Mutational analysis of an antibody Fv designed against acylphosphatase

The Fv covered a surface of acylphosphatase formed by two helices and their neighbouring loops, where aromatic and aliphatic side chains lay among charged ones. Nothing was tested in the laboratory; all structures and all effects on binding were predicted by a model.

Target sequence: MGIPDIRMLISVEFEVFGHVQGCYFTKYTRDLCTKAGIKGWVKNSKQGTIIGKIQGPKEEVNRMIDWLSKEGSPGCQIEKCILQNTTTLNRLDYKDFAIRF

Starting Fv: VH: QVQLVQSGAEVKKPGASVKVSCKASGYTFSRFPINWMRQAPGQGLEWMGWIHPGLRLTTYADKFQGRVTFTLDTSISTAYMELSRLRSDDTAVYYCARQGKEGGPEPIFVGIWGQGTLVTVSS VL: DVVMTQSPLSLPVTLGQPASISCRSSQSLLDDDGDNYLHWYLQKPGQSPQLLIYLASNRASGVPDRFSGSGSGTDFTLKISRVEAEDVGVYYCMQQDLLTGTFGQGTKLEIK

Predicted complex (target, then binder):
């Protein structure tokens, strides 16, 4: 399949550990992903972490991973970010980016 | 201390372009969006858009789409706003502003403002 | 775009008396996270605007407790319990999240 200018789509699951709840982390993630054209979801876990799944062009997803791992929303303190189930996609599994509860 | 210091006043003719600088200090430049606003003499504030330096994301308000460009020089922690095809009604004070308040984490809002740059467009 | 409408546009007040400014949006500003993305700014004469209230009801650091914000959805109010001379200026409500931003027209507060 020849697809000129088609960017590779990837899917990544993530979990962010630290002081990361109560600082608008899920709101920032949703809004930034929406602007970047990244689809998926994010939520506050019961274990006090931020978990989610992001899908989109590789370059945009990688920039978002860097933000999730190193910066986060203002006021958070990230201890670590674990990435799982990184795969390539032929199509996105989500129509938008949403906060789950 | 967080500061945003803007370039000096400019006088331009219609049809020209202007580029206003906004030098940031006292925080990690890449972590916070810079917003741009303007205020015509005797008028209210008008939001022009924002740029997120670390994510390389920009948003332009519909009114300015196609005429405004936000750029960065991260080596000197400086944001730029360039407005092209100037008209007399582009005469205004232009502001840059950062999200959050001085010195602390903040939710989504514009809390720290530059001093403003007067751009006068006249024949 | 969201349209933000303030009233009144001019507000003469006697020192020590309360003041109230209304702001209405054309769309709900209440987000799924339960926050209203509406902020209030004061621009004193000759100065850049400064933040007073964020997310409808939270006072910014250093803002006196005589300032309070309330409202949800489309209707919001800024109140000053007792106006002081330093409160003179133009008050703006602003809808803003990371994606969009819109100011109201402004309300000029003056001392009678």
């Amino acid at each position: 399949m020849g697809i000129p200018d088609i960017r590779m789509l990837i899917s990544v699951e993530f979990e962010v550990f630290g002081h990361v709840q109560g600082c608008y982390f899920t709101k920032y993630t949703r809004d930034l992903c929406t602007k970047a054209g990244i689809k998926g979801w994010v939520k506050n876990s019961k274990q006090g972490t931020i978990i989610g799944k992001i899908q989109g062009p590789k370059e945009e997803v990688n920039r978002m991973i860097d933000w999730l791992s190193k910066e986060g929303s203002p006021g958070c303190q990230i201890e670590k970010c674990i990435l799982q189930n990184t795969t390539t996609l032929n199509r996105l599994d989500y129509k938008d980016f949403a906060i789950r509860f | 201390q967080v500061q945003l210091v803007q370039s000096g006043a400019e006088v331009k003719k219609p049809g020209a372009s202007v580029k206003v600088s906004c030098k940031a200090s006292g925080y990690t430049f890449s972590r916070f969006p810079i917003n741009w606003m303007r205020q015509a003499p005797g008028q209210g504030l008008e939001w022009m858009g924002w740029i997120h330096p670390g994510l390389r994301l920009t948003t332009y308000a519909d009114k300015f789409q196609g005429r405004v460009t936000f750029t960065l020089d991260t080596s000197i922690s400086t944001a730029y706003m360039e407005l092209s095809r100037l008209r007399s009604d582009d005469t205004a004070v232009y502001y840059c502003a950062r999200q959050g308040k001085e010195g602390g984490p903040e939710p989504i809002f514009v809390g720290i403002w530059g001093q403003g740059t007067l751009v006068t467009v006249s024949s | 775009d969201v349209v933000m409408t303030q009233s009144p546009l001019s507000l003469p007040v006697t020192l020590g008396q309360p003041a109230s400014i209304s702001c209405r949006s054309s769309q709900s500003l209440l987000d799924d996270d339960g926050d209203n993305y509406l902020h209030w700014y004061l621009q004193k004469p000759g100065q850049s605007p400064q933040l007073l209230i964020y997310l409808a009801s939270n006072r910014a650091s250093g803002v006196p407790d005589r300032f309070s914000g309330s409202g949800s959805g489309t209707d919001f109010t800024l109140k000053i319990s007792r106006v002081e001379a330093e409160d003179v200026g133009v008050y703006y409500c602003m809808q803003q999240d990371l994606l969009t931003g819109t100011f109201g027209q402004g309300t000029k507060l003056e001392i009678k």

Heavy- and light-chain residues carry the prefixes H: and L:, and unprefixed residues belong to the target. Numbering is sequential along each chain and follows no antibody scheme. Each mutant was made from and compared with the parent, the best design up to that point.

(1) H:Leu55 to Tyr was combined with H:Glu106 to Leu. The CDR-H2 leucine lay against Leu32, Arg63, Met64 and Trp67, spanning both helices, while the CDR-H3 glutamate had no stable contact. Predicted binding was much weaker, and the Fv could not be placed reliably. Tyrosine may have been too large for this mostly hydrophobic site, although the two mutations were not separated.

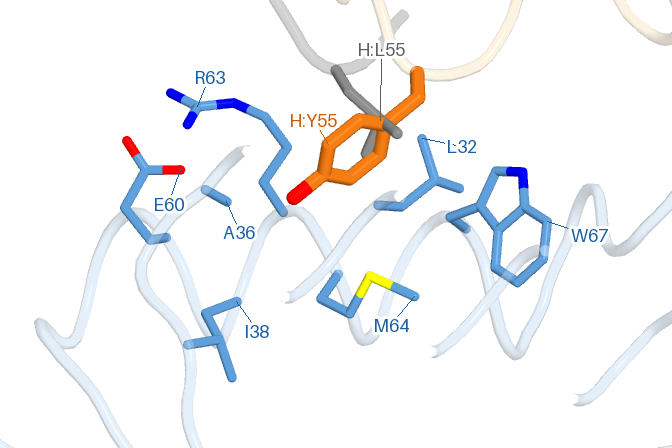
H:Leu55 to Tyr is shown near Leu32, Arg63, Met64 and Trp67, with the old side chain gray, the new one orange and target residues blue. Dashes in these pictures mark polar contacts in a single prediction; a bond that most other predictions lack is treated as absent in the text.

(2) H:Pro107 to Phe replaced a CDR-H3 proline that rested on Tyr24. Predicted binding hardly changed, and the parent was kept. The phenylalanine only grazed Tyr28, suggesting that the larger ring added little and that the proline contact was dispensable.

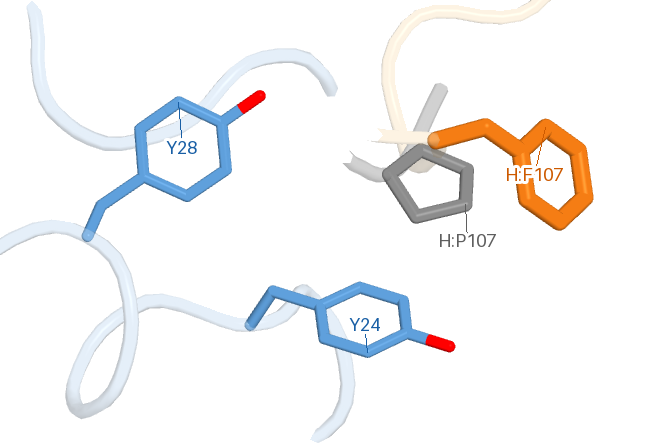
H:Pro107 to Phe is shown with Tyr24 and Tyr28.

(3) H:Ile108 to Met in CDR-H3 was paired with L:Asp32 to Tyr in CDR-L1. The isoleucine contacted Lys27, and the aspartate just reached Phe101. Predicted binding was much stronger, and this mutant became the parent. The methionine met both Lys27 and Tyr28. The tyrosine hydrogen-bonded to Thr26 and the Lys27 backbone and lay against Lys27, Arg30, Ile99 and Phe101. A ring tipped with a hydroxyl probably suited this mixed patch better than a short carboxylate, but the gain belonged to the pair.

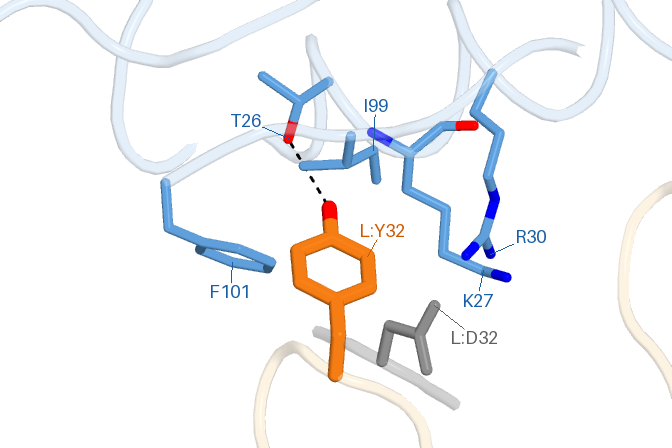
L:Asp32 to Tyr is shown with Thr26, Lys27, Arg30, Ile99 and Phe101.

(4) H:Arg31 to Gln was made with L:Tyr32 to Thr. The CDR-H1 arginine hydrogen-bonded to the backbones of Glu71 and Ser73, and the tyrosine occupied the patch around Lys27 and Phe101. The result was weaker predicted binding. Glutamine still touched Glu71 but made neither hydrogen bond, and threonine merely brushed Arg30. Both replacements were apparently too short, and either loss could have mattered.

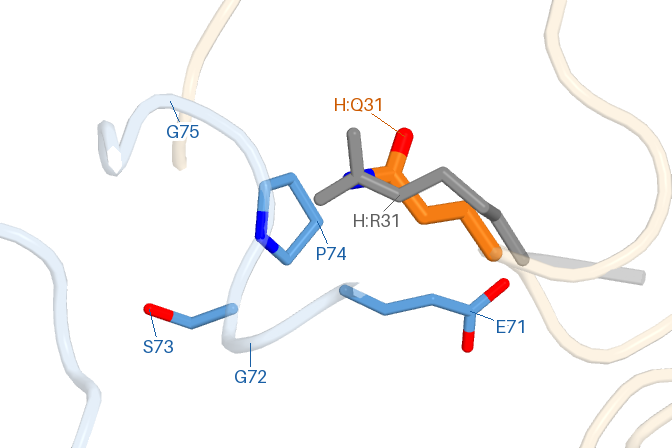
H:Arg31 to Gln is shown beside the target segment from Glu71 to Gly75.

(5) H:Pro105 to Arg accompanied the reversion of L:Tyr32 to Asp. The CDR-H3 proline touched Cys23, while the tyrosine held its hydrogen bonds and ring contacts around Lys27. Predicted binding weakened. The arginine hydrogen-bonded to the Gly75 backbone, but the aspartate scarcely reached Arg30 and Phe101. Loss of the tyrosine seemed the likelier cause.

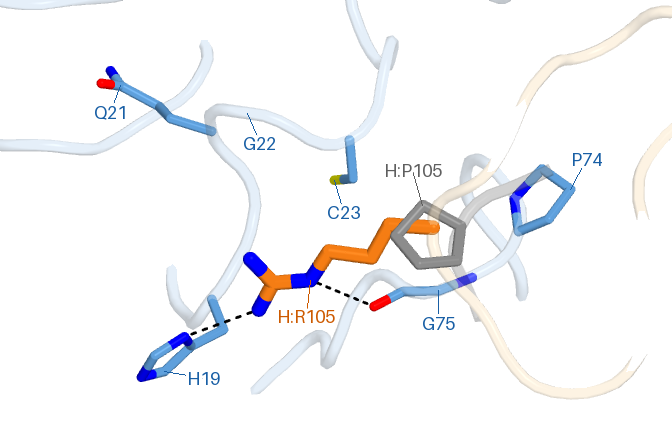
H:Pro105 to Arg is shown with nearby target residues, including Cys23, Pro74 and Gly75.

(6) L:Gly101 to Met altered a CDR-L3 position with no persistent target contact. This mutant was predicted to bind more weakly. The methionine did not engage the target either. Elsewhere, H:Leu57 and H:Thr59 lost contacts with Lys35 and H:Met108 lost Lys27, while H:Trp50 gained Leu32 and H:Pro105 gained Tyr24. The added bulk may have shifted neighbouring loops.

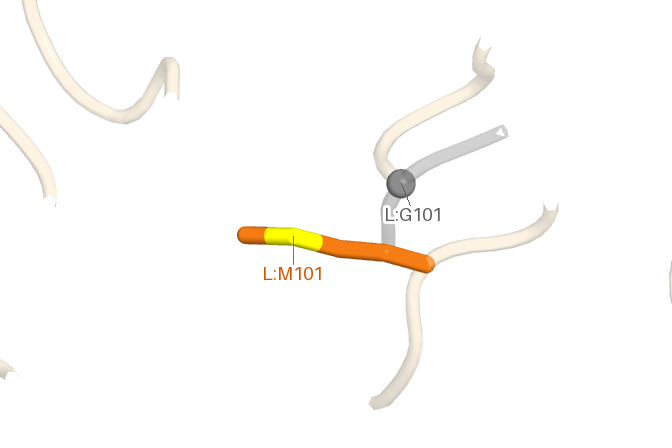
L:Gly101 to Met is shown with no target residue close enough to draw.

(7) H:Pro33 to Phe, H:Glu102 to Lys and L:Leu98 to Val were introduced together. Only the CDR-L3 leucine had steady contacts, with Tyr28, Asp31 and Leu32. Predicted binding strengthened, and all three mutations were carried forward. The phenylalanine in CDR-H1 settled against Tyr28 and Leu32, the lysine in CDR-H3 hydrogen-bonded to the Glu71 backbone, and the valine kept the leucine's partners. H:His52 also gained a hydrogen bond to Glu71, while H:Arg31 lost its own. Better hydrophobic coverage and a positive charge near Glu71 were both plausible contributors.

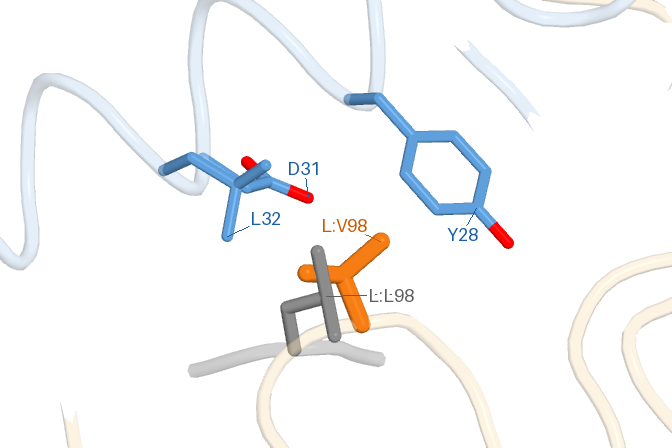
L:Leu98 to Val is shown with Tyr28, Asp31 and Leu32.

(8) L:Tyr37 to Asn removed a CDR-L1 ring that lay against Lys27. Much weaker predicted binding followed. The asparagine made only marginal contact with Lys27, and packing was lost between H:Lys102 and Glu71, H:Met108 and Tyr28, and L:Asp33 and Tyr24. These scattered losses suggested that a small polar side chain could not support the surrounding loops as a bulkier one had.

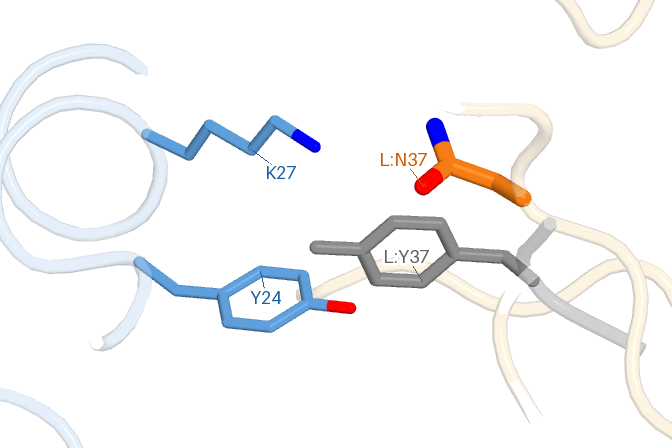
L:Tyr37 to Asn is shown with Tyr24 and Lys27.

(9) This mutant carried H:Arg31 to His, L:Asp35 to Asn and L:Asp97 to Thr. L:Asp35 in CDR-L1 hydrogen-bonded to Tyr24, whereas H:Arg31 only skimmed Lys70 and Glu71, and L:Asp97 in CDR-L3 grazed Lys27. Predicted binding was weaker. The histidine rested on Lys70, but the asparagine lost the Tyr24 hydrogen bond, the threonine had no stable contact, and H:Lys102 left Glu71. A carboxylate may have been the better acceptor for the Tyr24 hydroxyl, though that effect was not isolated.

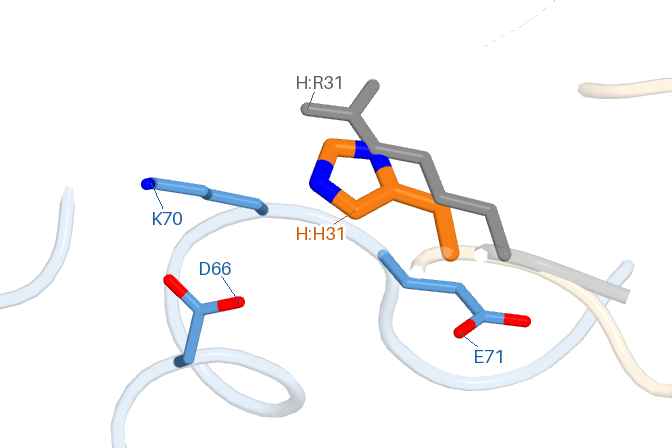
H:Arg31 to His is shown with Asp66, Lys70 and Glu71.

(10) H:His52 to Asn was combined with L:Asp35 to Met and L:Val98 to Leu. The CDR-H2 histidine hydrogen-bonded to Glu71 and the aspartate to Tyr24, while the valine contacted Tyr28, Asp31 and Leu32. Predicted binding became much weaker. The leucine retained the valine's contacts, but the asparagine lost Glu71, and the methionine touched Tyr24 without a hydrogen bond. New salt bridges from H:Arg31 and H:Lys102 to Glu71 apparently failed to offset the lost hydrogen bonds, which included that from H:Lys102 to the Glu71 backbone.

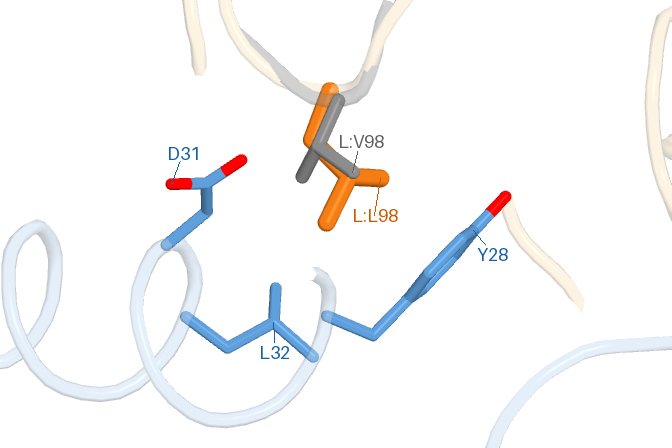
L:Val98 to Leu is shown with Tyr28, Asp31 and Leu32.

(11) H:Gly111 to Phe changed a CDR-H3 position with no persistent target contact. Predicted binding was stronger, and the mutant became the parent. The phenylalanine made no steady contact itself. H:Pro105 gained packing with Tyr24 and L:Val98 with Lys27, while L:Asp33 and L:Asp35 lost packing with Tyr24 and H:Lys102 with Glu71. These exchanges did not clearly explain the gain, which may have arisen from an altered loop shape.

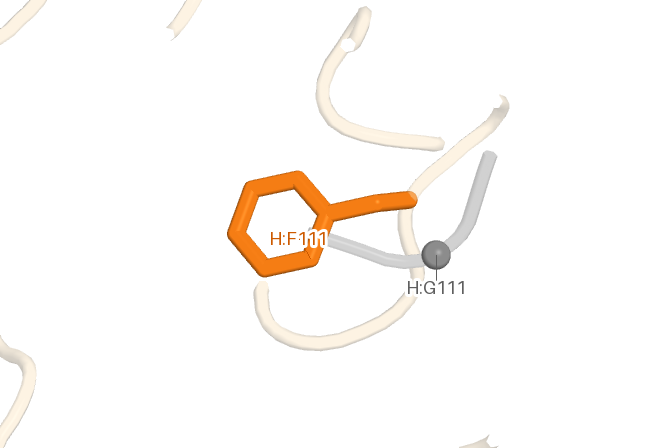
H:Gly111 to Phe is shown with no target residue close enough to draw.

(12) H:Arg31 to Lys was made with two CDR-H2 mutations, H:Gly54 to Tyr and H:Leu57 to Val. The arginine lightly touched Lys70 and Glu71, the glycine grazed Arg63, and the leucine sat on Leu32, Lys35 and Ala36. Binding was predicted to be much weaker, and no dependable complex emerged. Crowding by the tyrosine or poorer helix coverage by the valine could have been responsible.

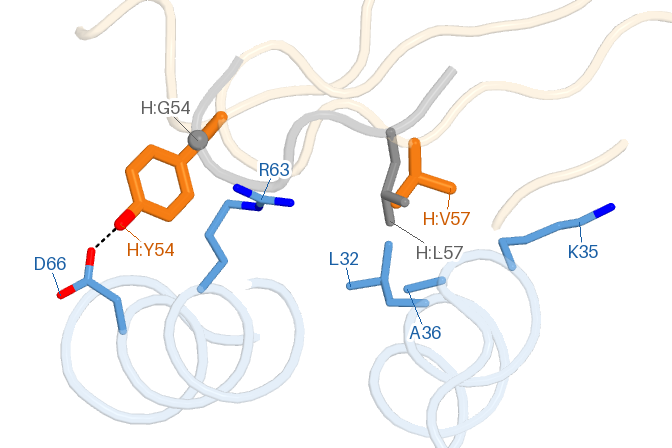
H:Leu57 to Val and H:Gly54 to Tyr are shown with Leu32, Lys35, Ala36, Arg63 and Asp66.

(13) H:Arg56 to Lys, L:Asp33 to Glu and L:Asp97 to Lys were introduced together. The CDR-H2 arginine lay against Arg63, both aspartates brushed Lys27, and L:Asp33 also grazed Tyr24. Predicted binding was much weaker, and the Fv adopted a different pose. L:Glu33 formed a salt bridge with Arg91, L:Lys97 engaged Asn90, Arg91 and Asp93, and H:Lys56 had no stable partner. The new contacts lay outside the original site and probably reflected the loss of the parent's fit.

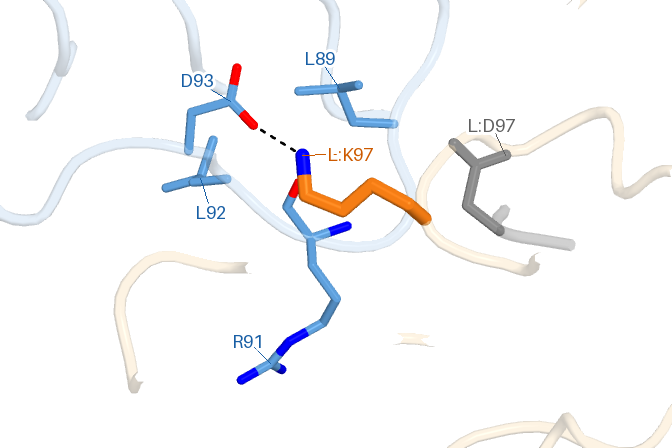
L:Asp97 to Lys is shown with Leu89, Arg91, Leu92 and Asp93, with the parent laid onto the mutant's pose.

(14) This mutant combined H:His52 to Trp, H:Gly54 to Asp and H:Gly104 to Asn. The histidine hydrogen-bonded to Glu71, H:Gly54 just reached Arg63, and H:Gly104 in CDR-H3 skimmed Pro74 and Gly75. Predicted binding weakened greatly, leaving no trustworthy pose to inspect. Replacing the histidine may have removed a useful hydrogen bond, and position H:54 may have lacked room for a side chain.

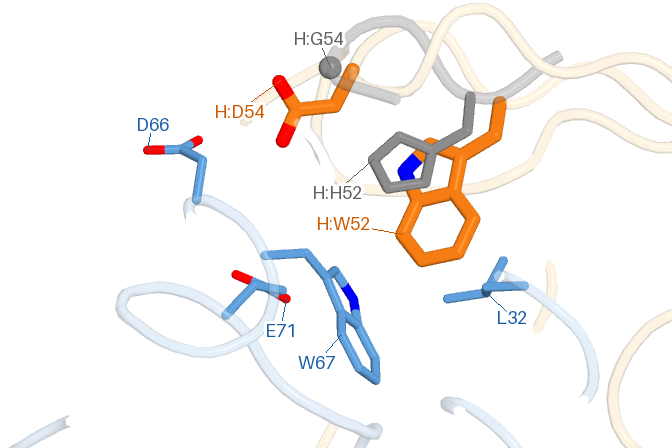
H:His52 to Trp and H:Gly54 to Asp are shown with Leu32, Asp66, Trp67 and Glu71.

(15) H:Phe33 to Asn was paired with L:Asp31 to Glu. The phenylalanine covered Tyr28 and Leu32, and the CDR-L1 aspartate formed a salt bridge with Lys27. The pair gave weaker predicted binding. Glutamate preserved the salt bridge, whereas asparagine had no lasting contact, pointing to lost aromatic packing as the likelier cause.

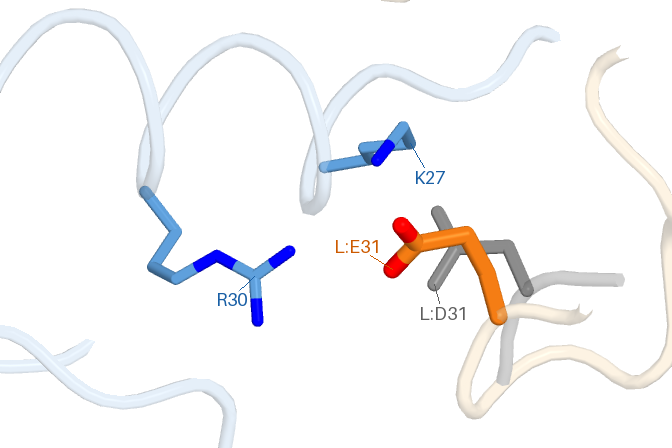
L:Asp31 to Glu is shown with Lys27 and Arg30.

(16) H:Pro105 to Arg was made alone, at a proline that now rested on Tyr24. Predicted binding was essentially unchanged, and the parent was retained. The arginine lay against Tyr24 and hydrogen-bonded to it, and H:Gln99 gained a hydrogen bond to Tyr28. The cost of ordering and desolvating arginine may have cancelled these gains. The result supported loss of L:Tyr32 as the explanation for mutant 5, although the parents differed.

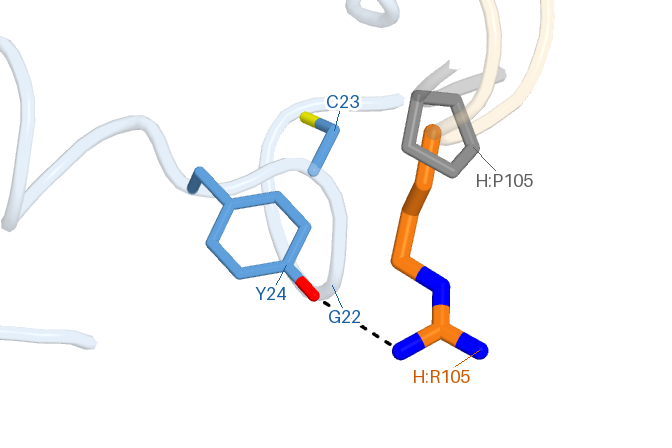
H:Pro105 to Arg is shown with Gly22, Cys23 and Tyr24.

(17) H:Gly104 to Ser accompanied L:Tyr37 to Met. The glycine skimmed Pro74 and Gly75, and the tyrosine lay against Tyr24 and Lys27. Predicted binding stayed about level, so the parent was kept. Serine grazed Gly75, and methionine touched Tyr24 and Lys27 only lightly. The contrast with asparagine in mutant 8 suggested that nonpolar bulk at L:37 mattered more than close target contact.

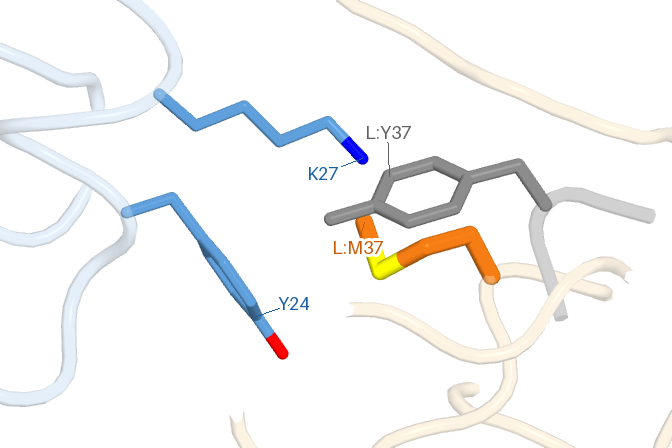
L:Tyr37 to Met is shown with Tyr24 and Lys27.

The best design was mutant 11, with a confidently modelled interface and much stronger predicted binding than the starting Fv. It carried H:Pro33 to Phe, H:Glu102 to Lys, H:Ile108 to Met, H:Gly111 to Phe, L:Asp32 to Tyr and L:Leu98 to Val.

Final Fv: VH: QVQLVQSGAEVKKPGASVKVSCKASGYTFSRFFINWMRQAPGQGLEWMGWIHPGLRLTTYADKFQGRVTFTLDTSISTAYMELSRLRSDDTAVYYCARQGKKGGPEPMFVFIWGQGTLVTVSS VL: DVVMTQSPLSLPVTLGQPASISCRSSQSLLDYDGDNYLHWYLQKPGQSPQLLIYLASNRASGVPDRFSGSGSGTDFTLKISRVEAEDVGVYYCMQQDVLTGTFGQGTKLEIK

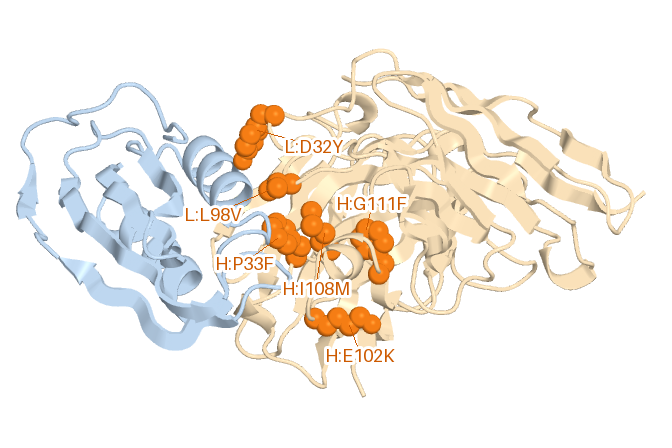
The final complex is shown with the target pale blue, the Fv pale orange and side chains that differ from the start as orange spheres.

Overall, the predictions favored hydrophobic coverage of the helices. H:Leu55 lay against Leu32, Met64 and Trp67, H:Leu57 against Leu32, Lys35 and Ala36, and H:Phe33, H:Met108 and L:Val98 surrounded Tyr28. Tyrosine at L:32 extended this coverage to Lys27, Ile99 and Phe101. Among polar contacts, the favored design kept an acid at L:31 for Lys27, aspartate at L:35 for Tyr24, histidine at H:52 for Glu71, and a backbone hydrogen bond from H:Thr58 to Lys35. Most of these preferences were inferred from contacts and combined mutations. Bulky, largely nonpolar side chains were also favored at L:37 and H:111, probably as loop support.

The predictions disfavored asparagine at L:37 and methionine at L:101. They also went against combinations that shortened L:Tyr32 or H:Phe33, enlarged H:Gly54 or H:Leu55, or replaced H:His52, L:Asp35 or L:Asp97. Extra hydrogen bonds or salt bridges did not by themselves ensure stronger predicted binding.